Researcher: The site on this bacterial CRM domain-containing protein mixes greasy side chains and exposed backbone with charges of both signs. How can an 86-residue minibinder cover the nonpolar parts while giving the polar groups partners?

The target sequence is: MPLTPKQKQTLKAQAHALHPIVLIGNNGFTDNVKKEIETGLEAHELIKIRMQQTDRESRKETFKMICDTVHAEAIQLVGKVGILYRESARKNKVKK

The starting binder is: MSYLDFRVEISDPEAVLRIFRKYAPIVEQDGELGEGRYVYASALPDYVTFYYNFEDGRMLAARIPREGNEEAIRRVMRELRELAAR

Backbone model:
């Protein structure tokens, strides 16, 4: 189910104080970076990543590919920083 | 094993970079060194990545595959903890 505009706005506000937890470096969106992002989403649901690429169009393409690959909602892309959200089965099962 | 189990407070980015370069086969630096506060680890079954976040959102990363490098990973953790304790 896609997020409503209100849900996205809430997530953007929550993400404002986050620090990036994954760097997409010179080697790009590698399998190891993918695994780091998946681990972060499973643990936190809402994460911030940083993309070293200087070209804006490349960053947009990379961010879309990342979100599609890990099945995450693209919450925001501002400059070199992307915010992703994915509901975590692990986190939801632990809730009492 | 969890990346949440390693987080140390360090305000000396040049010392962090020196430790990363000493032990890690891959060090990625997003621009010039800046002020930072924390090193933390993203620990996967076959890989550990240490991150030092600068206050402006840039990052310094050391990526270490586990196979053949468990000692290097332990030494990075030890030296960072010793640096943080000073």
């Amino acid at each position: 189910m896609p997020l409503t505009p209100k849900q996205k706005q809430t997530l953007k506000a929550q993400a404002h104080a986050l620090h990036p937890i994954v760097l997409i470096g010179n080697n790009g969106f590698t399998d190891n970076v993918k695994k780091e992002i998946e681990t972060g989403l499973e643990a936190h649901e809402l994460i911030k990543i940083r993309m070293q690429q200087t070209d804006r169009e490349s960053r947009k393409e990379t961010f879309k590919m990342i979100c599609d690959t890990v099945h995450a909602e693209a919450i925001q892309l501002v400059g070199k920083v992307g915010i992703l959200y994915r509901e975590s089965a692990r986190k939801n099962k632990v809730k009492k | 094993m969890s990346y949440l189990d390693f987080r140390v407070e360090i305000s000396d980015p040049e010392a962090v970079l020196r430790i990363f370069r000493k032990y890690a086969p891959i060090v990625e630096q997003d621009g010039e060194l800046g002020e930072g506060r924390y090193v933390y680890a993203s620990a996967l079954p076959d890989y550990v990545t240490f991150y030092y976040n600068f206050e402006d959102g840039r990052m310094l990363a050391a990526r270490i595959p586990r196979e053949g490098n468990e000692e290097a990973i332990r030494r990075v953790m030890r030296e960072l903890r010793e640096l943080a304790a000073r």

Modeller: Every structure here is computed, and every effect on binding is a prediction model's judgement of the interface, with nothing measured. The binder starts with its sheet against the target loop from P20 to N26 and the helix bearing N32, K35 and E36. Each step mutates the parent sequence, meaning the best binder so far.

Researcher: What happens with E to D at position 28, in strand 2, plus Y to F at position 40, in strand 3?

Modeller: The pair underperforms badly in silico. Binder E28 lies against target G25 and hydrogen-bonds to the backbone of N26, while binder Y40 bonds to the backbone of target P20 and I21. The mutations shorten one side chain and remove the other's hydroxyl. No reliable pose emerges, and neither can be blamed alone.

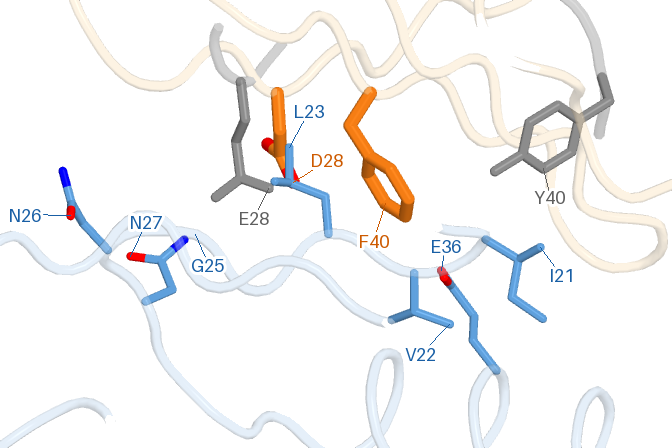
E to D at position 28 and Y to F at position 40, with old side chains gray, new ones orange, and target residues, including I21, G25 and N26, blue. These views use one predicted model apiece and draw its polar contacts as dashes; a bond that most other predictions lack is treated as absent in the text.

Researcher: And E to D at position 28 with Q to K at position 29?

Modeller: This outperforms the start in silico and becomes the parent sequence. D28 keeps both contacts of the glutamate. Where Q29 only grazes target Q52, K29 makes a backbone hydrogen bond to it. Binder M59 gains packing on target R50, and binder Y3 loses its packing on target T39. Strand 2 may sit better, but the two mutations share the credit.

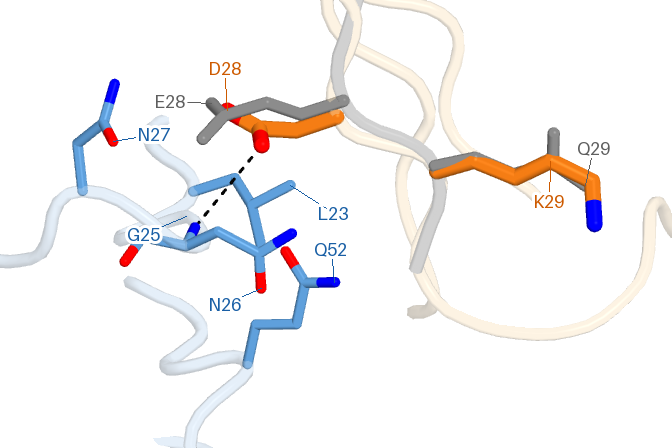
E to D at position 28 and Q to K at position 29, with target G25, N26 and Q52.

Researcher: What about A to K at position 61, in strand 5?

Modeller: It underperforms heavily in silico. The alanine just brushes target L23, and with lysine the binder has no dependable placement. A long, charged side chain probably fits poorly beside that nonpolar residue.

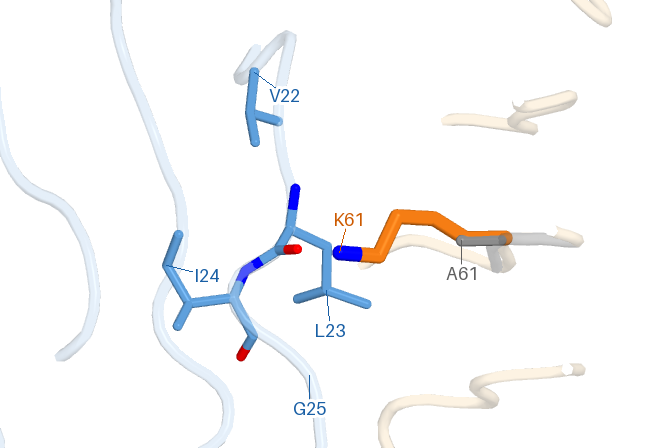
A to K at position 61, overlaid on the parent pose near target V22 to G25.

Researcher: How does L to S at position 44, in strand 3, fare?

Modeller: In silico, it underperforms by a wide margin. Leucine rests against target K35, whose long carbon stem offers a greasy surface. Serine leaves the pose uncertain, presumably because it is too small and polar to cover that stem.

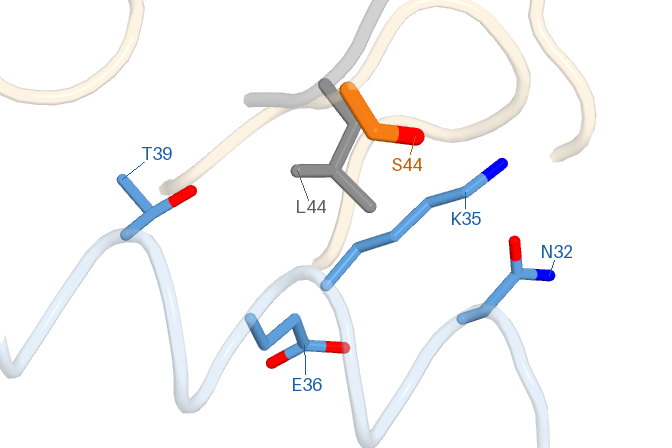
L to S at position 44, overlaid on the parent pose near target N32, K35, E36 and T39.

Researcher: Take M to N at position 1 with Y to F at position 40.

Modeller: Together they underperform severely in silico. Binder M1, in a loop, hardly meets target T39, and Y40 in this parent bonds to the backbone of target P20. The variant has no trustworthy pose, and this step alone cannot separate the causes.

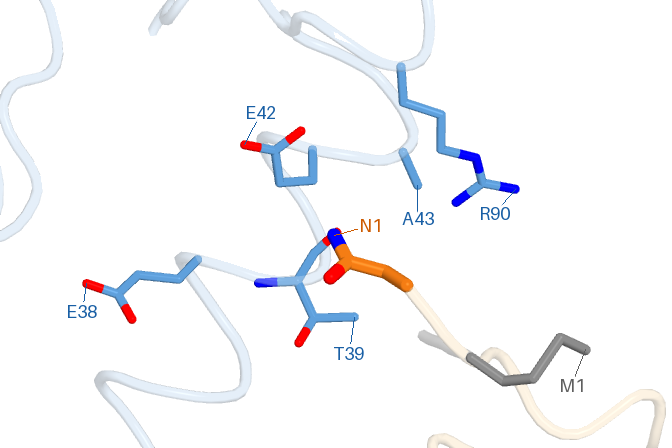
M to N at position 1, overlaid on the parent pose near target E38, T39 and E42.

Researcher: What does L to F at position 44 do?

Modeller: It underperforms in silico, plainly though not drastically. The ring reaches target E36 and T39 as well as K35, but binder Y51 loses its packing on target V22. The extra bulk may shift the sheet, so touching more residues need not help.

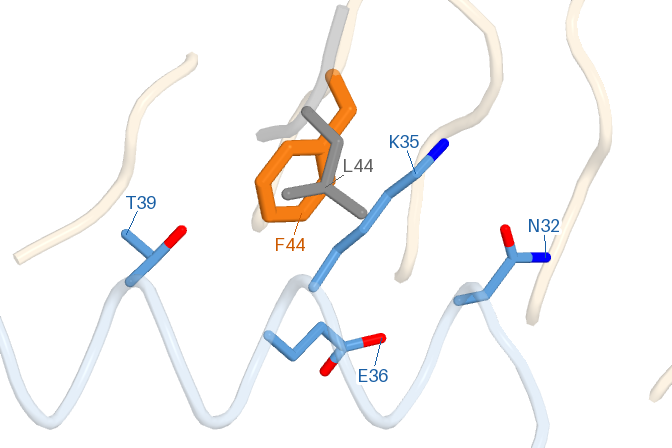
L to F at position 44, with target N32, K35, E36 and T39.

Researcher: And Y to F at position 40 by itself?

Modeller: Alone, it outperforms the parent sequence in silico and is carried forward with D28 and K29. The hydrogen bond to target P20 gives way to packing on I21, a natural partner for a nonpolar ring, although binder M59 leaves target R50. Context matters: the earlier variants with F40 differ from this one only in having Q29 or N1, which implicates those residues in their poor showing.

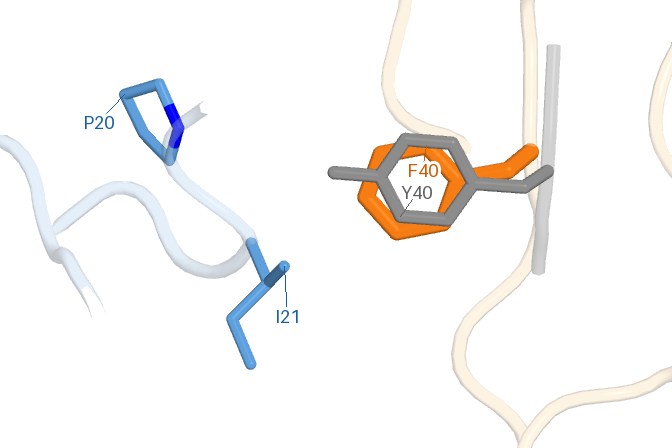
Y to F at position 40, with target P20 and I21.

Researcher: What comes of D to K at position 46, in a binder loop?

Modeller: The charge reversal underperforms sharply in silico. Aspartate only skims target N32, yet lysine yields no credible pose. So faint a contact does not explain the result.

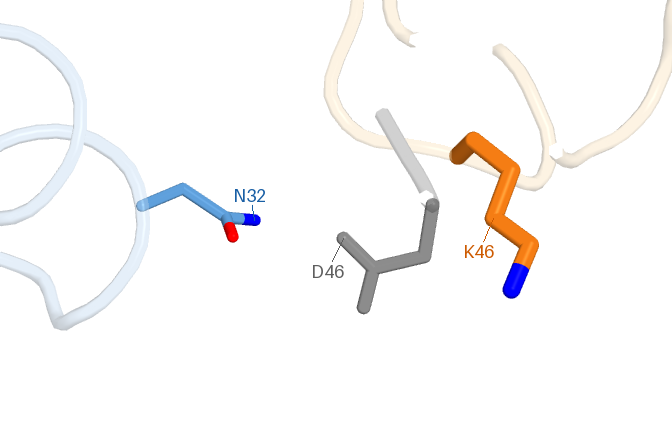
D to K at position 46, overlaid on the parent pose near target N32.

Researcher: Consider K to V at position 29 with Y to E at position 38.

Modeller: That combination greatly underperforms in silico. K29 has its backbone bond to target Q52, while Y38, in strand 3, scarcely touches target H19. The variant cannot be placed with confidence. Valine could in principle keep a backbone bond, so the contacts leave the cause open.

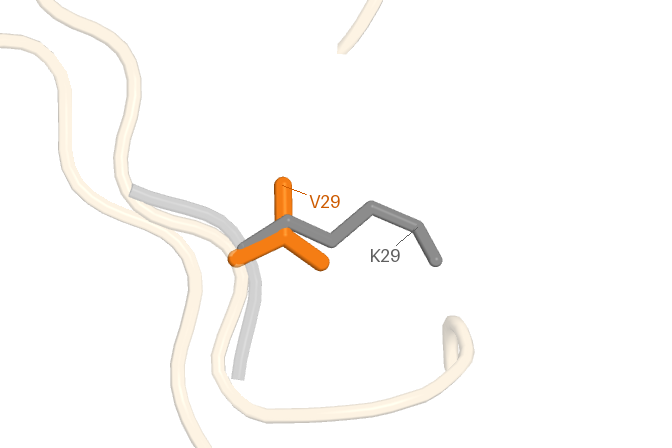
K to V at position 29, overlaid on the parent pose, with no target residue close enough to draw.

Researcher: How about Y to F at position 51, in strand 4?

Modeller: Here phenylalanine underperforms dramatically in silico. Y51 packs against target V22, L23 and E36, and hydrogen-bonds to both the L23 backbone and E36. Removing just the hydroxyl leaves no reliable pose, suggesting that this spot needs polar bonding as well as a ring.

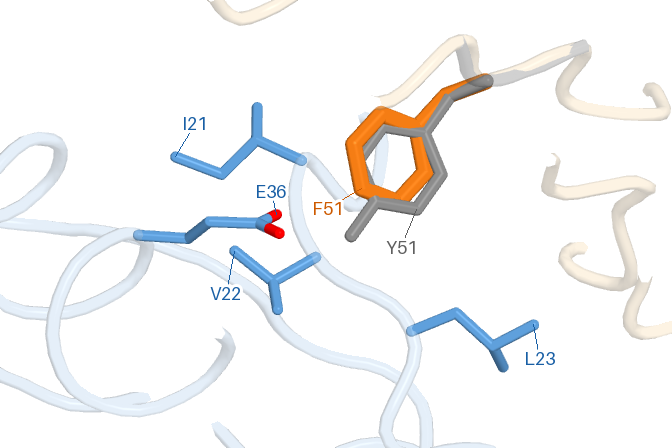
Y to F at position 51, overlaid on the parent pose near target V22, L23 and E36.

Researcher: What of Y to D at position 3 with Y to A at position 47?

Modeller: The variant underperforms by a long way in silico. Y3 lightly contacts target I21, G40 and H44, while Y47, in strand 4, lies against target N32. Without both rings the pose is unresolved. Lost cover on N32 is a plausible cause, but either mutation could be responsible.

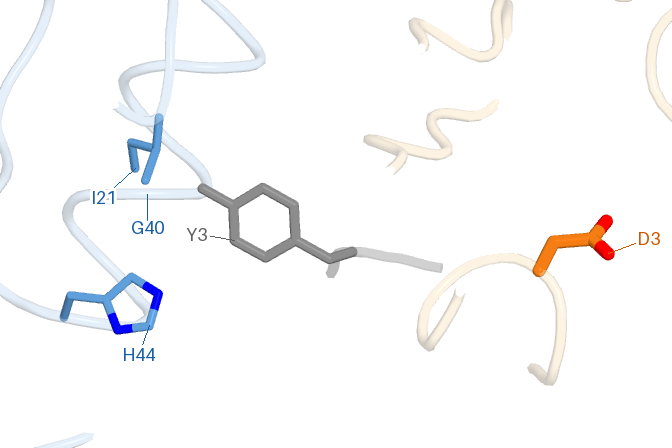
Y to D at position 3, overlaid on the parent pose near target I21, G40 and H44.

Researcher: And D to E at position 30, in strand 2, with Y to H at position 51?

Modeller: In silico, these underperform steeply. D30 packs on target L23 and R50 and forms salt bridges with R50 and K80. Glutamate keeps the charge but moves it outward, and histidine may not reach the partners of Y51. Either could account for the lack of a convincing pose.

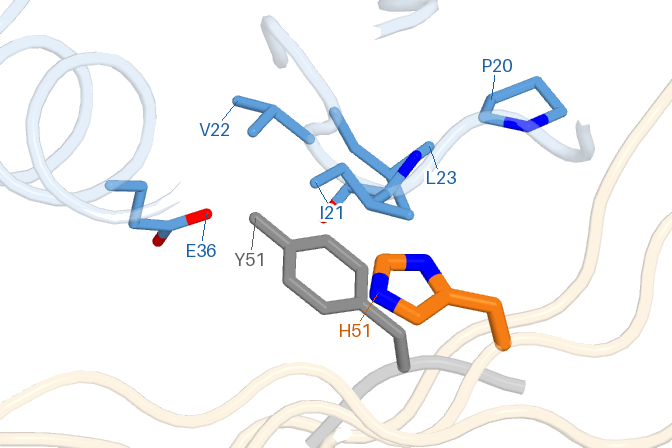
Y to H at position 51, with target P20 to L23 and E36.

Researcher: Suppose L to F at position 44 comes with R to H at position 63, in strand 5.

Modeller: The result underperforms drastically in silico, with no settled pose. L44 in this parent covers target N32 and K35. R63 bonds to the target's L23 backbone and forms a salt bridge with E36, which a shorter, mostly neutral histidine would struggle to do. F44 is already unfavorable in the earlier parent, so histidine's share is uncertain.

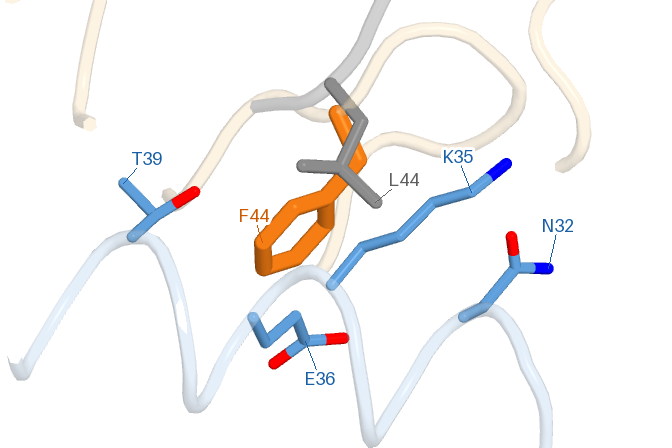
L to F at position 44, overlaid on the parent pose near target N32, K35, E36 and T39.

Researcher: What follows from T to L at position 49, in strand 4?

Modeller: Leucine underperforms badly in silico. Threonine hydrogen-bonds to target E36, and its replacement gives no dependable pose. A bulkier, greasy group probably crowds that carboxylate while depriving it of a partner.

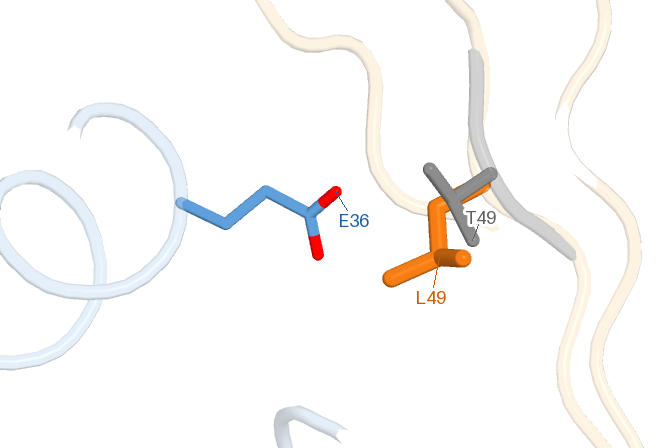
T to L at position 49, overlaid on the parent pose near target E36.

Researcher: How does R to K at position 37, in strand 3, compare?

Modeller: It roughly ties in silico, so the parent sequence stays. Arginine has no consistent target contact, whereas lysine hydrogen-bonds to target H19. That bond may be too peripheral to add much.

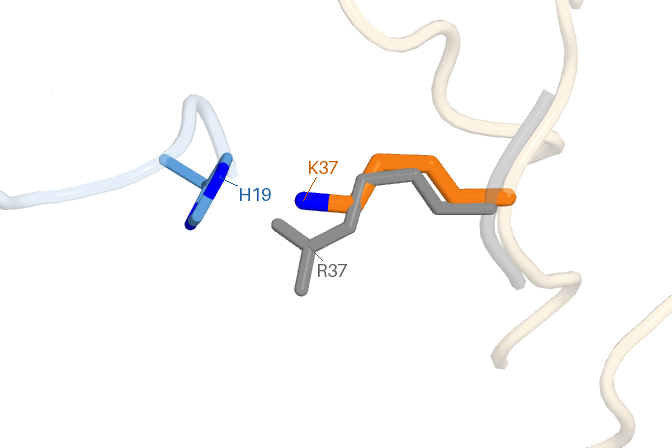
R to K at position 37, with target H19.

Researcher: And D to E at position 46?

Modeller: Even with the charge kept, it underperforms heavily in silico. The slight touch on target N32 again fails to explain why the pose becomes unreliable. Since lysine and glutamate both fare poorly, the short aspartate may help shape the binder's loop.

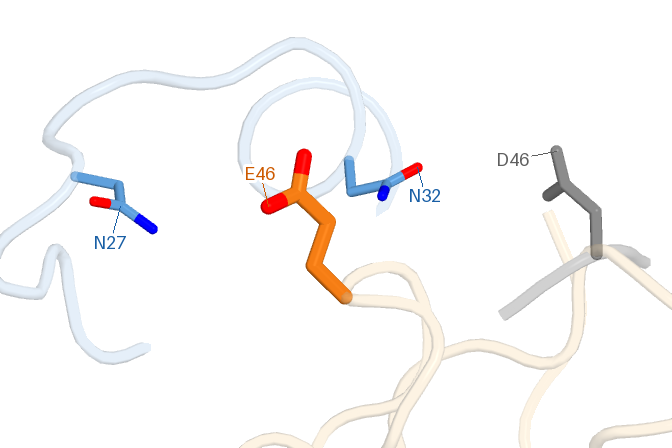
D to E at position 46, overlaid on the parent pose near target N27 and N32.

Researcher: Which design comes out best, and what does this target want?

Modeller: The best carries D28, K29 and F40. It far outperforms the start in silico, with a confidently predicted interface.

Its sequence is: MSYLDFRVEISDPEAVLRIFRKYAPIVDKDGELGEGRYVFASALPDYVTFYYNFEDGRMLAARIPREGNEEAIRRVMRELRELAAR

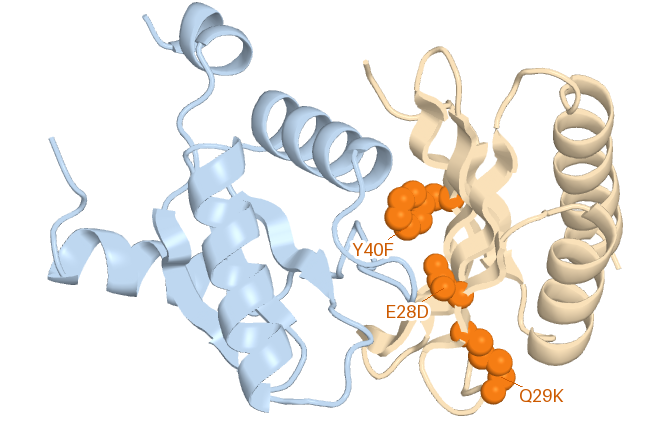
The whole final complex, with the target pale blue, the binder pale orange, and side chains that differ from the start as orange spheres.

Modeller: The predictions favor a sheet that supplies polar partners to target E36 and the L23 backbone. Binder Y51 and R63 bond to both, and T49 to E36. Around them, nonpolar side chains suit the target: F40 on I21, M59 along P20 to L23, and a medium-sized L44 on N32 and K35, with Y47 also against N32.

In strand 2, the favored arrangement has binder D28 at target G25 and N26, K29 at Q52, and acidic D30 facing R50 and K80. Evidence for Y47, D30 and R63 comes only from contacts and paired mutations, and M59 is never varied.

The predictions argue against removing the hydroxyl at binder position 49 or 51, putting serine or phenylalanine at 44, or placing lysine at 61. They also favor keeping M1 and D46, however slight their contacts look.